Engineer: The target is the ribosome assembly RNA-binding protein YhbY from Bacillota: MLTGKQKSFLRSLANTMEPIIQVGKGGVTETVASAVDQALIARELVKISVLNNCLEPVDAVAQDLVKATDSELVQQLGKKILLYRHNPDNPVINFSSGQ

The starting nanobody, numbered sequentially along its chain, is: QVQLVESGGGLVQAGGSLRLSCAASGRSIDDLVAGWYRQAPGKQRELVAAISPDGMTKYGDFVKGRFTISRGNAKNTVYLQMNSLSVEDTAVYYCAAWELPPEDDEYYDPSSKIYWGQGTQVTVSS

A model of the two together, with the target as the first chain:
């Protein structure tokens, strides 16, 4: 579970990130959930864009993705969703003191 | 206003090492997130590494443990130690710094300003 400082750091990183996954009119399909899962494995921190043709509320999309990928919601701003999931096999984000 | 000046770039053979330095002036960056981005010709700028005031770090997935970001003992400095360099690491490397958002603002607007250095060329040859 992320602390407030950890979430703040992750949100600061997201400032220049591009969404790499879009959610369209099909909503959170099995294909979308699988793509997000794979992106979380590779990157730990993933930005998702909810397209205008998506009929679901962004809050519902975010909760569906969190549940489907066992991730944490870091930020929801407009139509953008930021998710985090630690990957102990290939970590790219370190919350402990750096050396 | 923050001015960031990079140094330490240059030509290195594959498998070699370089250490990039970034010196800040005008404002302390000790309370900012500091980091390194790189841009190769024809490619988008990408995050190499970032370090928070509290020492949290993020590395680009391509780093794979080869690079280490750190803050210098002297204030207002940030370093990037780059080991096991390959041709794919050839790029202009930019020092950057930006504000950390408030801890409990879940809907923080990410329009915060990023301060950029002028860049230093790293060229890895075989």
């Amino acid at each position: 579970m992320l602390t407030g400082k950890q979430k703040s750091f992750l949100r600061s990183l997201a400032n220049t990130m591009e969404p790499i996954i879009q959610v369209g009119k099909g909503g959170v399909t099995e294909t979308v959930a699988s793509a997000v899962d794979q992106a979380l494995i590779a990157r730990e921190l993933v930005k998702i864009s909810v397209l205008n043709n998506c009929l679901e509320p962004v809050d519902a999309v975010a909760q569906d993705l969190v549940k489907a990928t066992d991730s944490e919601l870091v930020q929801q701003l407009g139509k953008k969703i930021l998710l985090y999931r630690h990957n102990p096999d290939n970590p790219v984000i370190n919350f402990s003191s750096g050396q | 206003q923050v001015q960031l000046v990079e140094s330490g770039g240059g030509l290195v053979q594959a498998g070699g090492s370089l250490r990039l330095s970034c010196a800040a002036s005008g404002r302390s960056i000790d309370d900012l997130v500091a980091g390194w981005y790189r841009q190769a010709p024809g490619k988008q700028r990408e995050l190499v590494a970032a370090i928070s005031p509290d020492g949290m770090t993020k590395y680009g997935d391509f780093v794979k443990g080869r690079f280490t970001i750190s803050r210098g003992n002297a204030k207002n400095t940030v370093y990037l130690q780059m080991n096991s360099l390959s041709v794919e690491d050839t790029a202009v490397y930019y020092c950057a710094a930006w504000e950390l958002p408030p801890e409990d603002d879940e809907y923080y607007d990410p329009s915060s300003k990023i301060y950029w250095g002028q860049g230093t060329q790293v060229t890895v040859s075989s």

Analyst: All structures and binding outcomes here are computed predictions, not measurements.

Engineer: Binder Asp54, in CDR2, forms a salt bridge with target Lys5. Will the target be bound less tightly after Asp54 to Tyr?

Analyst: Yes, far less tightly, by prediction, and no reliable pose emerges. Trading the charge pair for a bulky neutral ring is the likely cause.

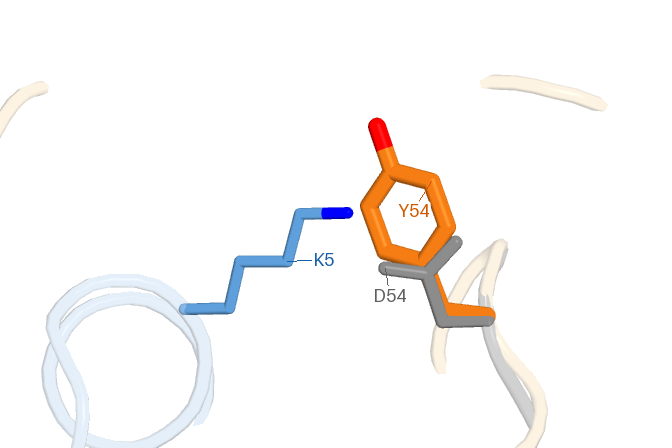
Asp54 to Tyr on the earlier pose near target Lys5, with the old side chain gray, the new orange and target residues blue. Throughout, dashed lines are the polar contacts of just the one model drawn; the text counts only contacts that most of the models share.

Engineer: Binder Gly55 grazes target Asn94 and Ser96 through Gly98, while Tyr107, in CDR3, rests against target Gln76. Do Gly55 to Glu and Tyr107 to Trp strengthen binding?

Analyst: No, predicted binding gets much weaker. With no dependable pose, neither substitution can be singled out.

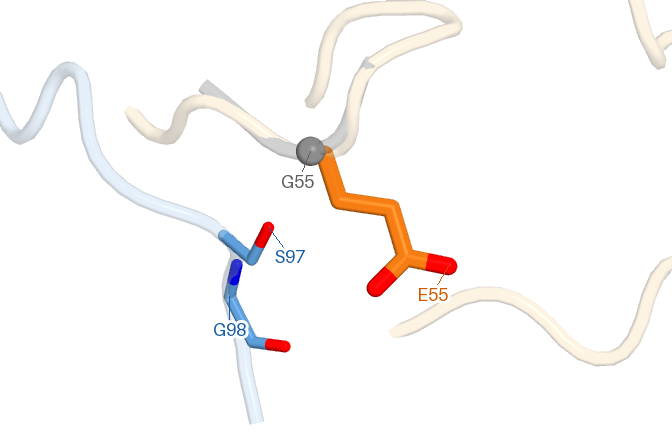
Gly55 to Glu on the earlier pose, with target Ser97 and Gly98.

Engineer: Rate Tyr107 to Asp alone, at that Gln76 contact, as positive, negative or null for affinity.

Analyst: Strongly positive, the prediction says, so this becomes the current lead. Asp107 only brushes target Gln76 and Leu77, but binder Lys58 gains contact with target Leu45, and binder Glu103 a backbone hydrogen bond to target Arg11. A small acidic residue may help the loop settle against this basic surface.

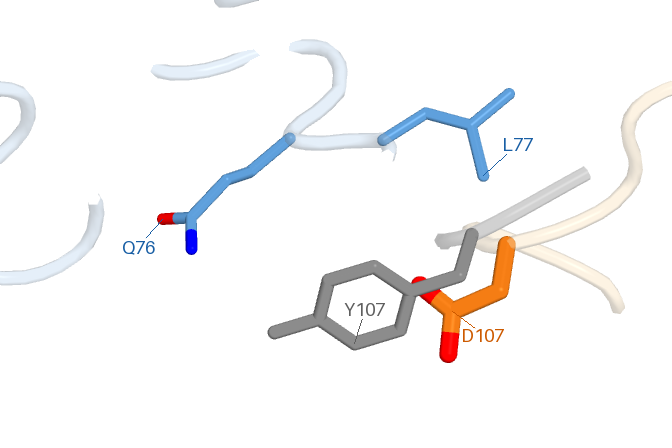
Tyr107 to Asp, with target Gln76 and Leu77.

Engineer: Binder Pro101, in CDR3, lies against target Ser8, Arg11 and Ser12, with a backbone hydrogen bond to Ser8. Is binding tighter, looser or the same after Pro101 to Asn?

Analyst: Much looser, as modelled. Asn101 merely skims target Asn52 and Lys79, both newly gained contacts vanish, and binder Trp98 stops packing against target Ser12. Proline's rigidity probably holds the loop in shape.

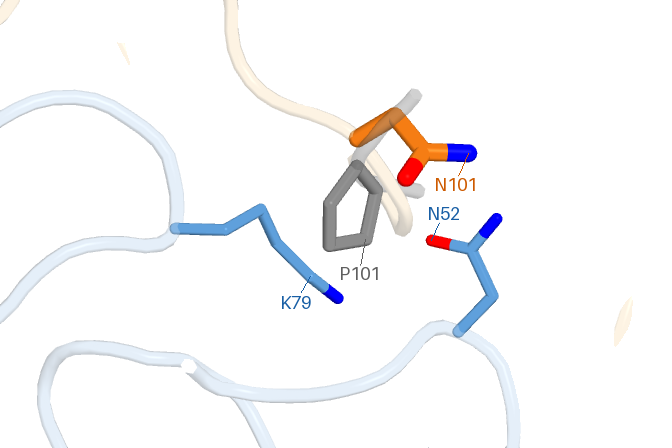
Pro101 to Asn, with the old binder overlaid on the new pose near target Asn52 and Lys79.

Engineer: Binder Gly55 brushes target Ser96, Asp107 skims target Gln76 and Leu77, and Tyr108 makes a backbone hydrogen bond to target Gln75. Will binding be less tight after Gly55 to Asp, Asp107 to Tyr and Tyr108 to Trp?

Analyst: Yes, it is predicted to be far less tight, with no trustworthy pose. Undoing the favorable Asp107 plausibly contributes, though the others may too.

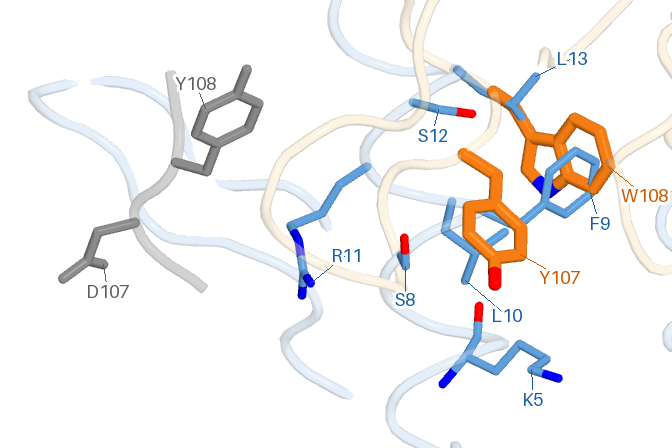
Asp107 to Tyr and Tyr108 to Trp on the earlier pose, with target Lys5 and Ser8 through Leu13.

Engineer: In CDR2, Ser52 sits against target Phe9, and Tyr59 pairs backbones with target Val92. Do Ser52 to Lys and Tyr59 to Phe strengthen binding?

Analyst: No, computed binding gets far weaker, and the pose is uncertain. Phenylalanine can keep a backbone bond, so I suspect the long, charged lysine crowds target Phe9.

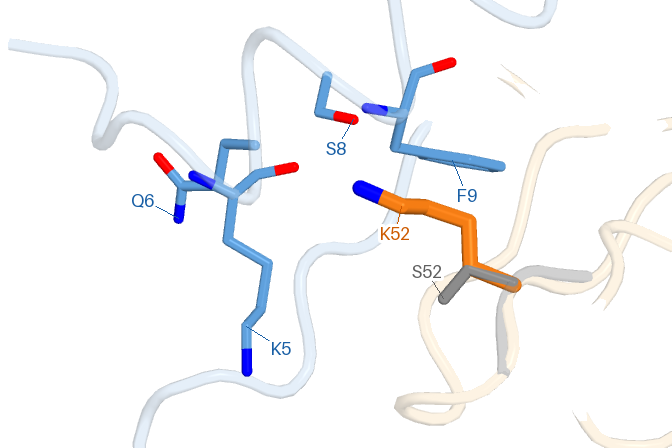
Ser52 to Lys on the earlier pose, with target Lys5, Gln6, Ser8 and Phe9.

Engineer: Binder Met56, in CDR2, nestles among target Lys5, Gln6, Phe9 and Phe95. How does Met56 to Ile rate for affinity?

Analyst: Negative, by prediction. Ile56 loses Lys5 and keeps the rest, although binder Ala50 and Trp98 gain contact with target Phe9 and Leu13, respectively. Methionine's longer, flexible chain probably fills this site better.

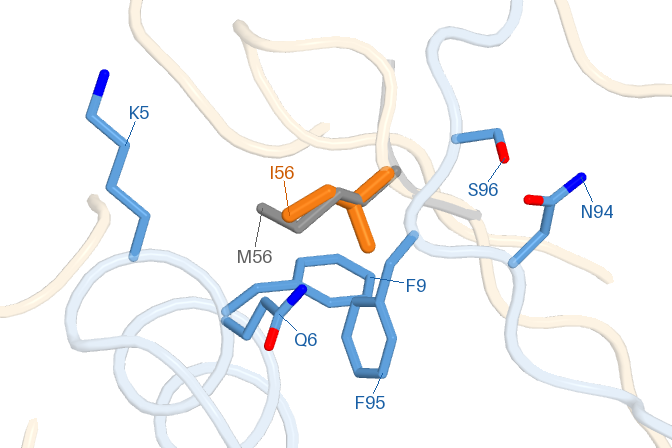
Met56 to Ile, with target Lys5, Gln6, Phe9 and Phe95.

Engineer: In CDR3, Leu100 contacts target Ser8 and Phe9, while Pro110 and Ser112 graze target Asn15. What is the verdict on Leu100 to Ile, Pro110 to Gly and Ser112 to Thr?

Analyst: About the same predicted binding, so the current lead stays. Those contacts persist, and binder Pro102 and Glu103 add backbone hydrogen bonds to target Ser8. Isoleucine seems an adequate hydrophobic replacement.

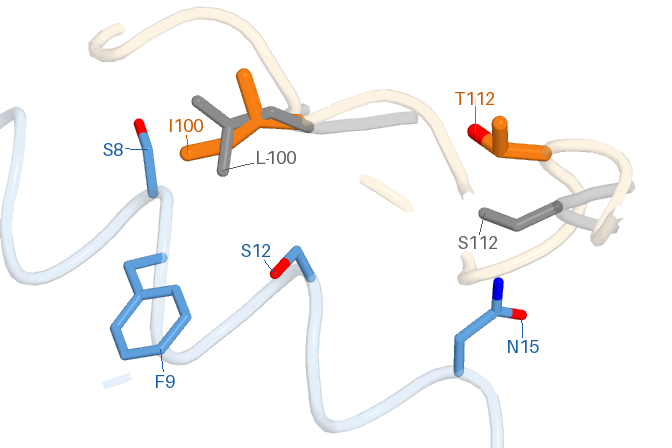
Leu100 to Ile and Ser112 to Thr, with target Ser8, Phe9, Ser12 and Asn15.

Engineer: Binder Ser52 meets target Phe9, Glu103 engages target Gly4, Lys5 and Arg11, and Asp107 brushes target Gln76 and Leu77. Will binding be less tight after Ser52 to Pro, Glu103 to Met and Asp107 to Lys?

Analyst: Yes, far less tight in the prediction, which yields no convincing pose. Proline may distort CDR2, and a more positive CDR3 may repel the target's basic residues.

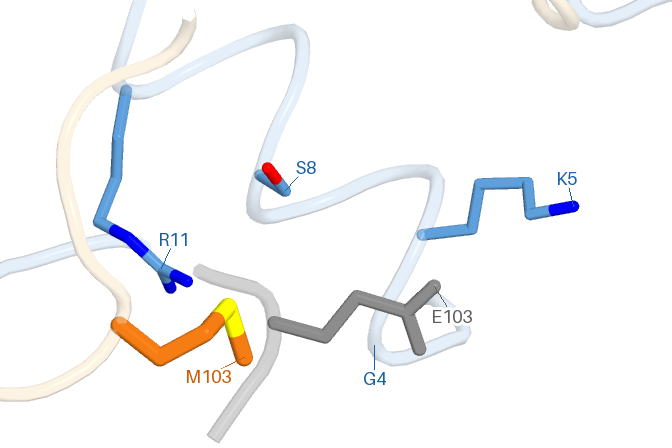
Glu103 to Met on the earlier pose, with target Gly4, Lys5, Ser8 and Arg11.

Engineer: Binder Gly55 skims target Ser96, Leu100 lies on target Ser8 and Phe9, and Asp107 grazes target Gln76 and Leu77. Do Gly55 to Asp, Leu100 to Ile and Asp107 to Asn strengthen binding?

Analyst: No, modelled binding gets weaker. Their contacts change little, and the extra backbone bonds to target Ser8 reappear, but binder Lys58 loses target Leu45. Removing the charge at 107 may matter, though it is not isolated here.

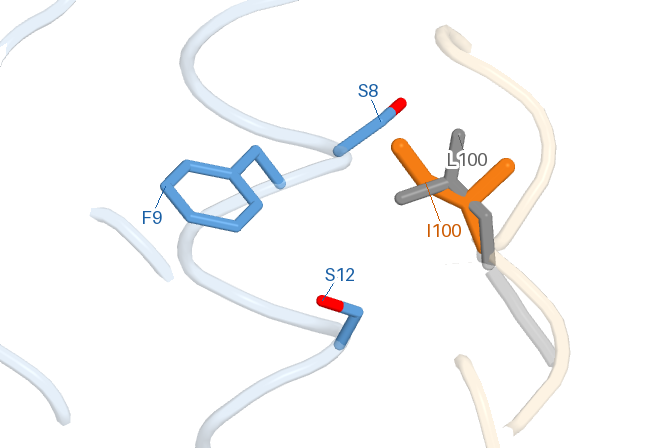
Leu100 to Ile, with target Ser8, Phe9 and Ser12.

Engineer: Binder Asp54 pairs with target Lys5, and Glu106, in CDR3, lightly touches target Arg11 and Gln75. Rate Asp54 to Gly with Glu106 to Arg.

Analyst: Negative for predicted affinity. Gly54 only brushes target Ser97 and Gly98. Arg106 makes a backbone hydrogen bond to target Gln75 but presses against the similarly charged target Arg11. The lost salt bridge and the repulsion could both contribute.

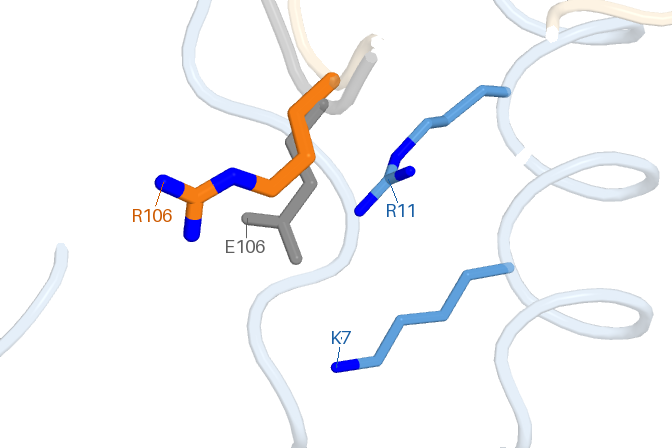
Glu106 to Arg, with target Lys7 and Arg11.

Engineer: Binder Leu100 leans on target Ser8 and Phe9. Is Leu100 to His tighter, looser or the same?

Analyst: Far looser, as computed. His100 keeps Ser8 but loses Phe9, suggesting that this ring needs a nonpolar partner here.

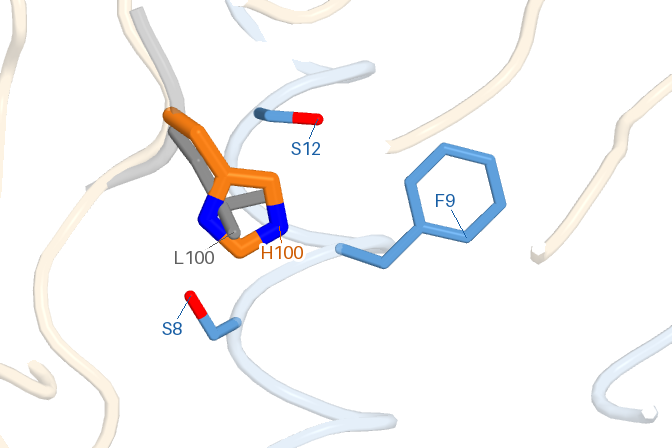
Leu100 to His, with target Ser8, Phe9 and Ser12.

Engineer: In CDR2, Ile51 hardly reaches target Phe9, and Tyr59 bonds to target Val92. Will the target be bound less tightly after Ile51 to Asp and Tyr59 to Phe?

Analyst: No, about equally tightly by prediction, and neither is carried forward. Asp51 has no lasting target contact, Phe59 keeps the backbone bond, and binder Ala50 meets target Phe9. The tyrosine hydroxyl appears dispensable, which points to Lys52 in the earlier pairing.

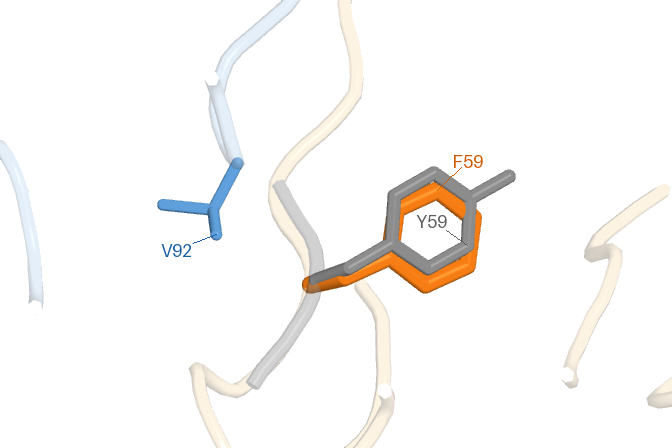
Tyr59 to Phe, with target Val92.

Engineer: Binder Gly55 grazes target Ser96, Thr57 pairs backbones with target Asn94, and Glu99, in CDR3, skims target Ser12. Do Gly55 to Arg, Thr57 to Ser and Glu99 to Tyr strengthen binding?

Analyst: No, predicted binding stays about the same, and the current lead stands. Ser57 keeps the backbone bond, while Arg55 and Tyr99 remain peripheral, which probably explains the tolerance.

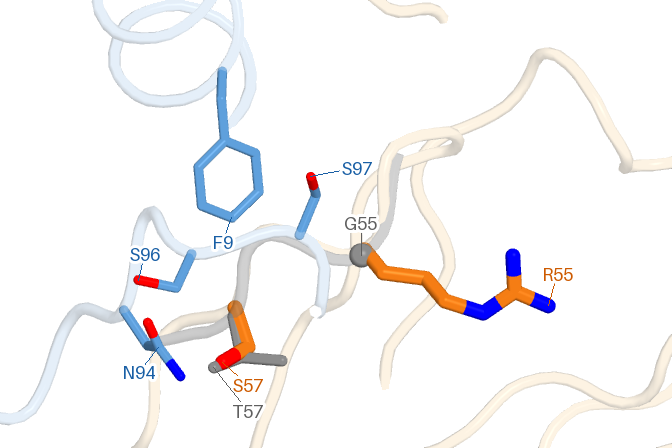
Thr57 to Ser and Gly55 to Arg, with target Phe9, Asn94, Ser96 and Ser97.

Engineer: Ser28, in CDR1, makes no consistent target contact, while Lys58, in CDR2, lies against target Leu13, Leu45 and Ile93. Rate Ser28 to Thr with Lys58 to Trp.

Analyst: Positive for predicted affinity, making this the current lead. Trp58 contacts target Phe9, Leu13 and Ile93. Binder Ala50 gains target Phe9 and binder Asp61 gains target Arg43, though framework Tyr37 loses its hydrogen bond to target Thr16. Thr28 stays off the interface, so replacing a charge in a hydrophobic patch is the likelier cause.

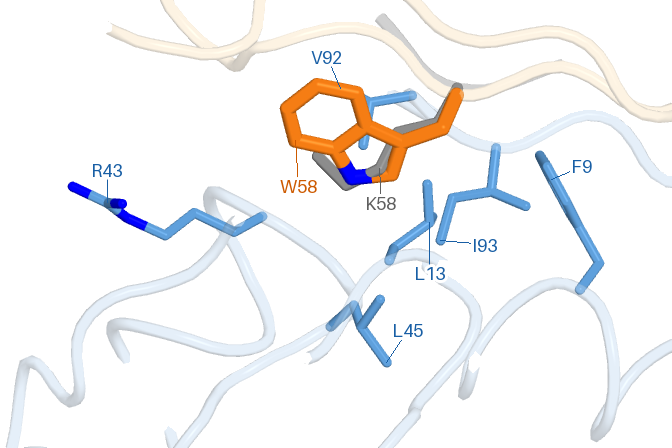
Lys58 to Trp, with target Phe9, Leu13, Leu45 and Ile93.

Engineer: Binder Trp58 covers that patch. In CDR3, Pro110 brushes target Ser12 and Asn15, and Lys113 has no stable target contact. What is the verdict on Trp58 to Ala, Pro110 to Gly and Lys113 to Pro?

Analyst: Tighter, as modelled, and all three are kept. Ala58 retains only target Phe9, Gly110 grazes target Asn15, and Pro113 stays clear. Binder Tyr37 regains its bond, Tyr108 settles against target Arg11, and binder Trp98 bonds to target Ser12's side chain instead of its backbone. Less bulk at 58 or a reshaped CDR3 might improve the seating, but these effects cannot be separated.

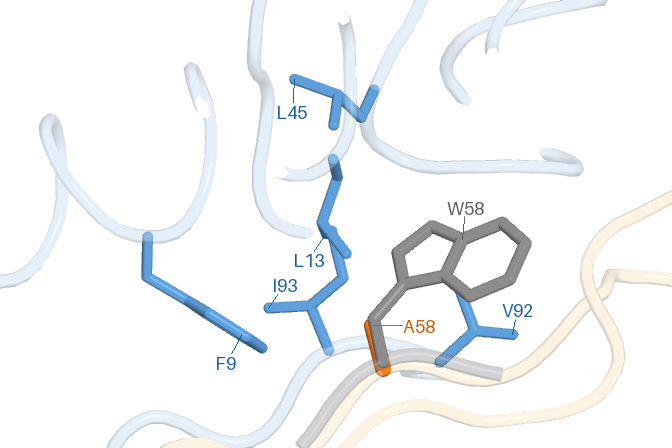
Trp58 to Ala, with target Phe9, Leu13, Leu45 and Ile93.

Engineer: Which design is best overall?

Analyst: That one, with a confident pose and far better predicted binding than the start. It carries Ser28 to Thr, Lys58 to Ala, Tyr107 to Asp, Pro110 to Gly and Lys113 to Pro: QVQLVESGGGLVQAGGSLRLSCAASGRTIDDLVAGWYRQAPGKQRELVAAISPDGMTAYGDFVKGRFTISRGNAKNTVYLQMNSLSVEDTAVYYCAAWELPPEDDEDYDGSSPIYWGQGTQVTVSS

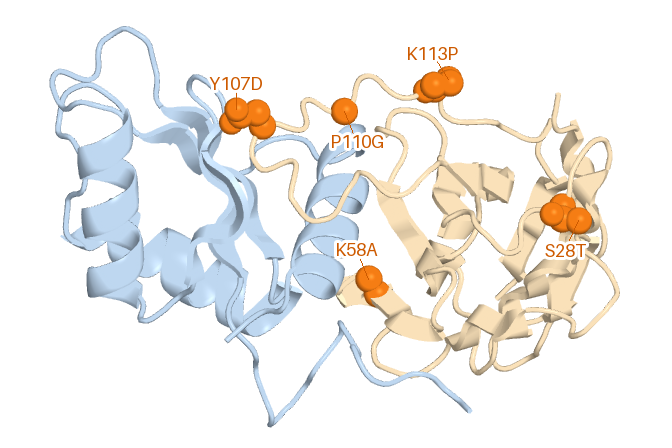
The final complex, with the target pale blue, the binder pale orange and side chains differing from the start as orange spheres.

Engineer: What does this target want from a binder?

Analyst: The predictions favor surrounding target Phe9 with binder Val33, Ala50, a small Ser52, a flexible Met56, an uncharged residue at 58 and an aliphatic one at 100. They also favor Asp54 opposite target Lys5, a rigid Pro101 against the target's helix, and a small acidic residue at 107. Binder Tyr37, Trp98 and Tyr108 supply hydrogen bonds, while positions 57 and 59 bond through the backbone and appear to accept conservative substitutions.

They disfavor losing the salt bridge or Pro101, isoleucine at 56, histidine at 100 and an aromatic ring at 107. Less certainly, since these come with other substitutions, they disfavor lysine or proline at binder position 52 and added positive charge near target Arg11.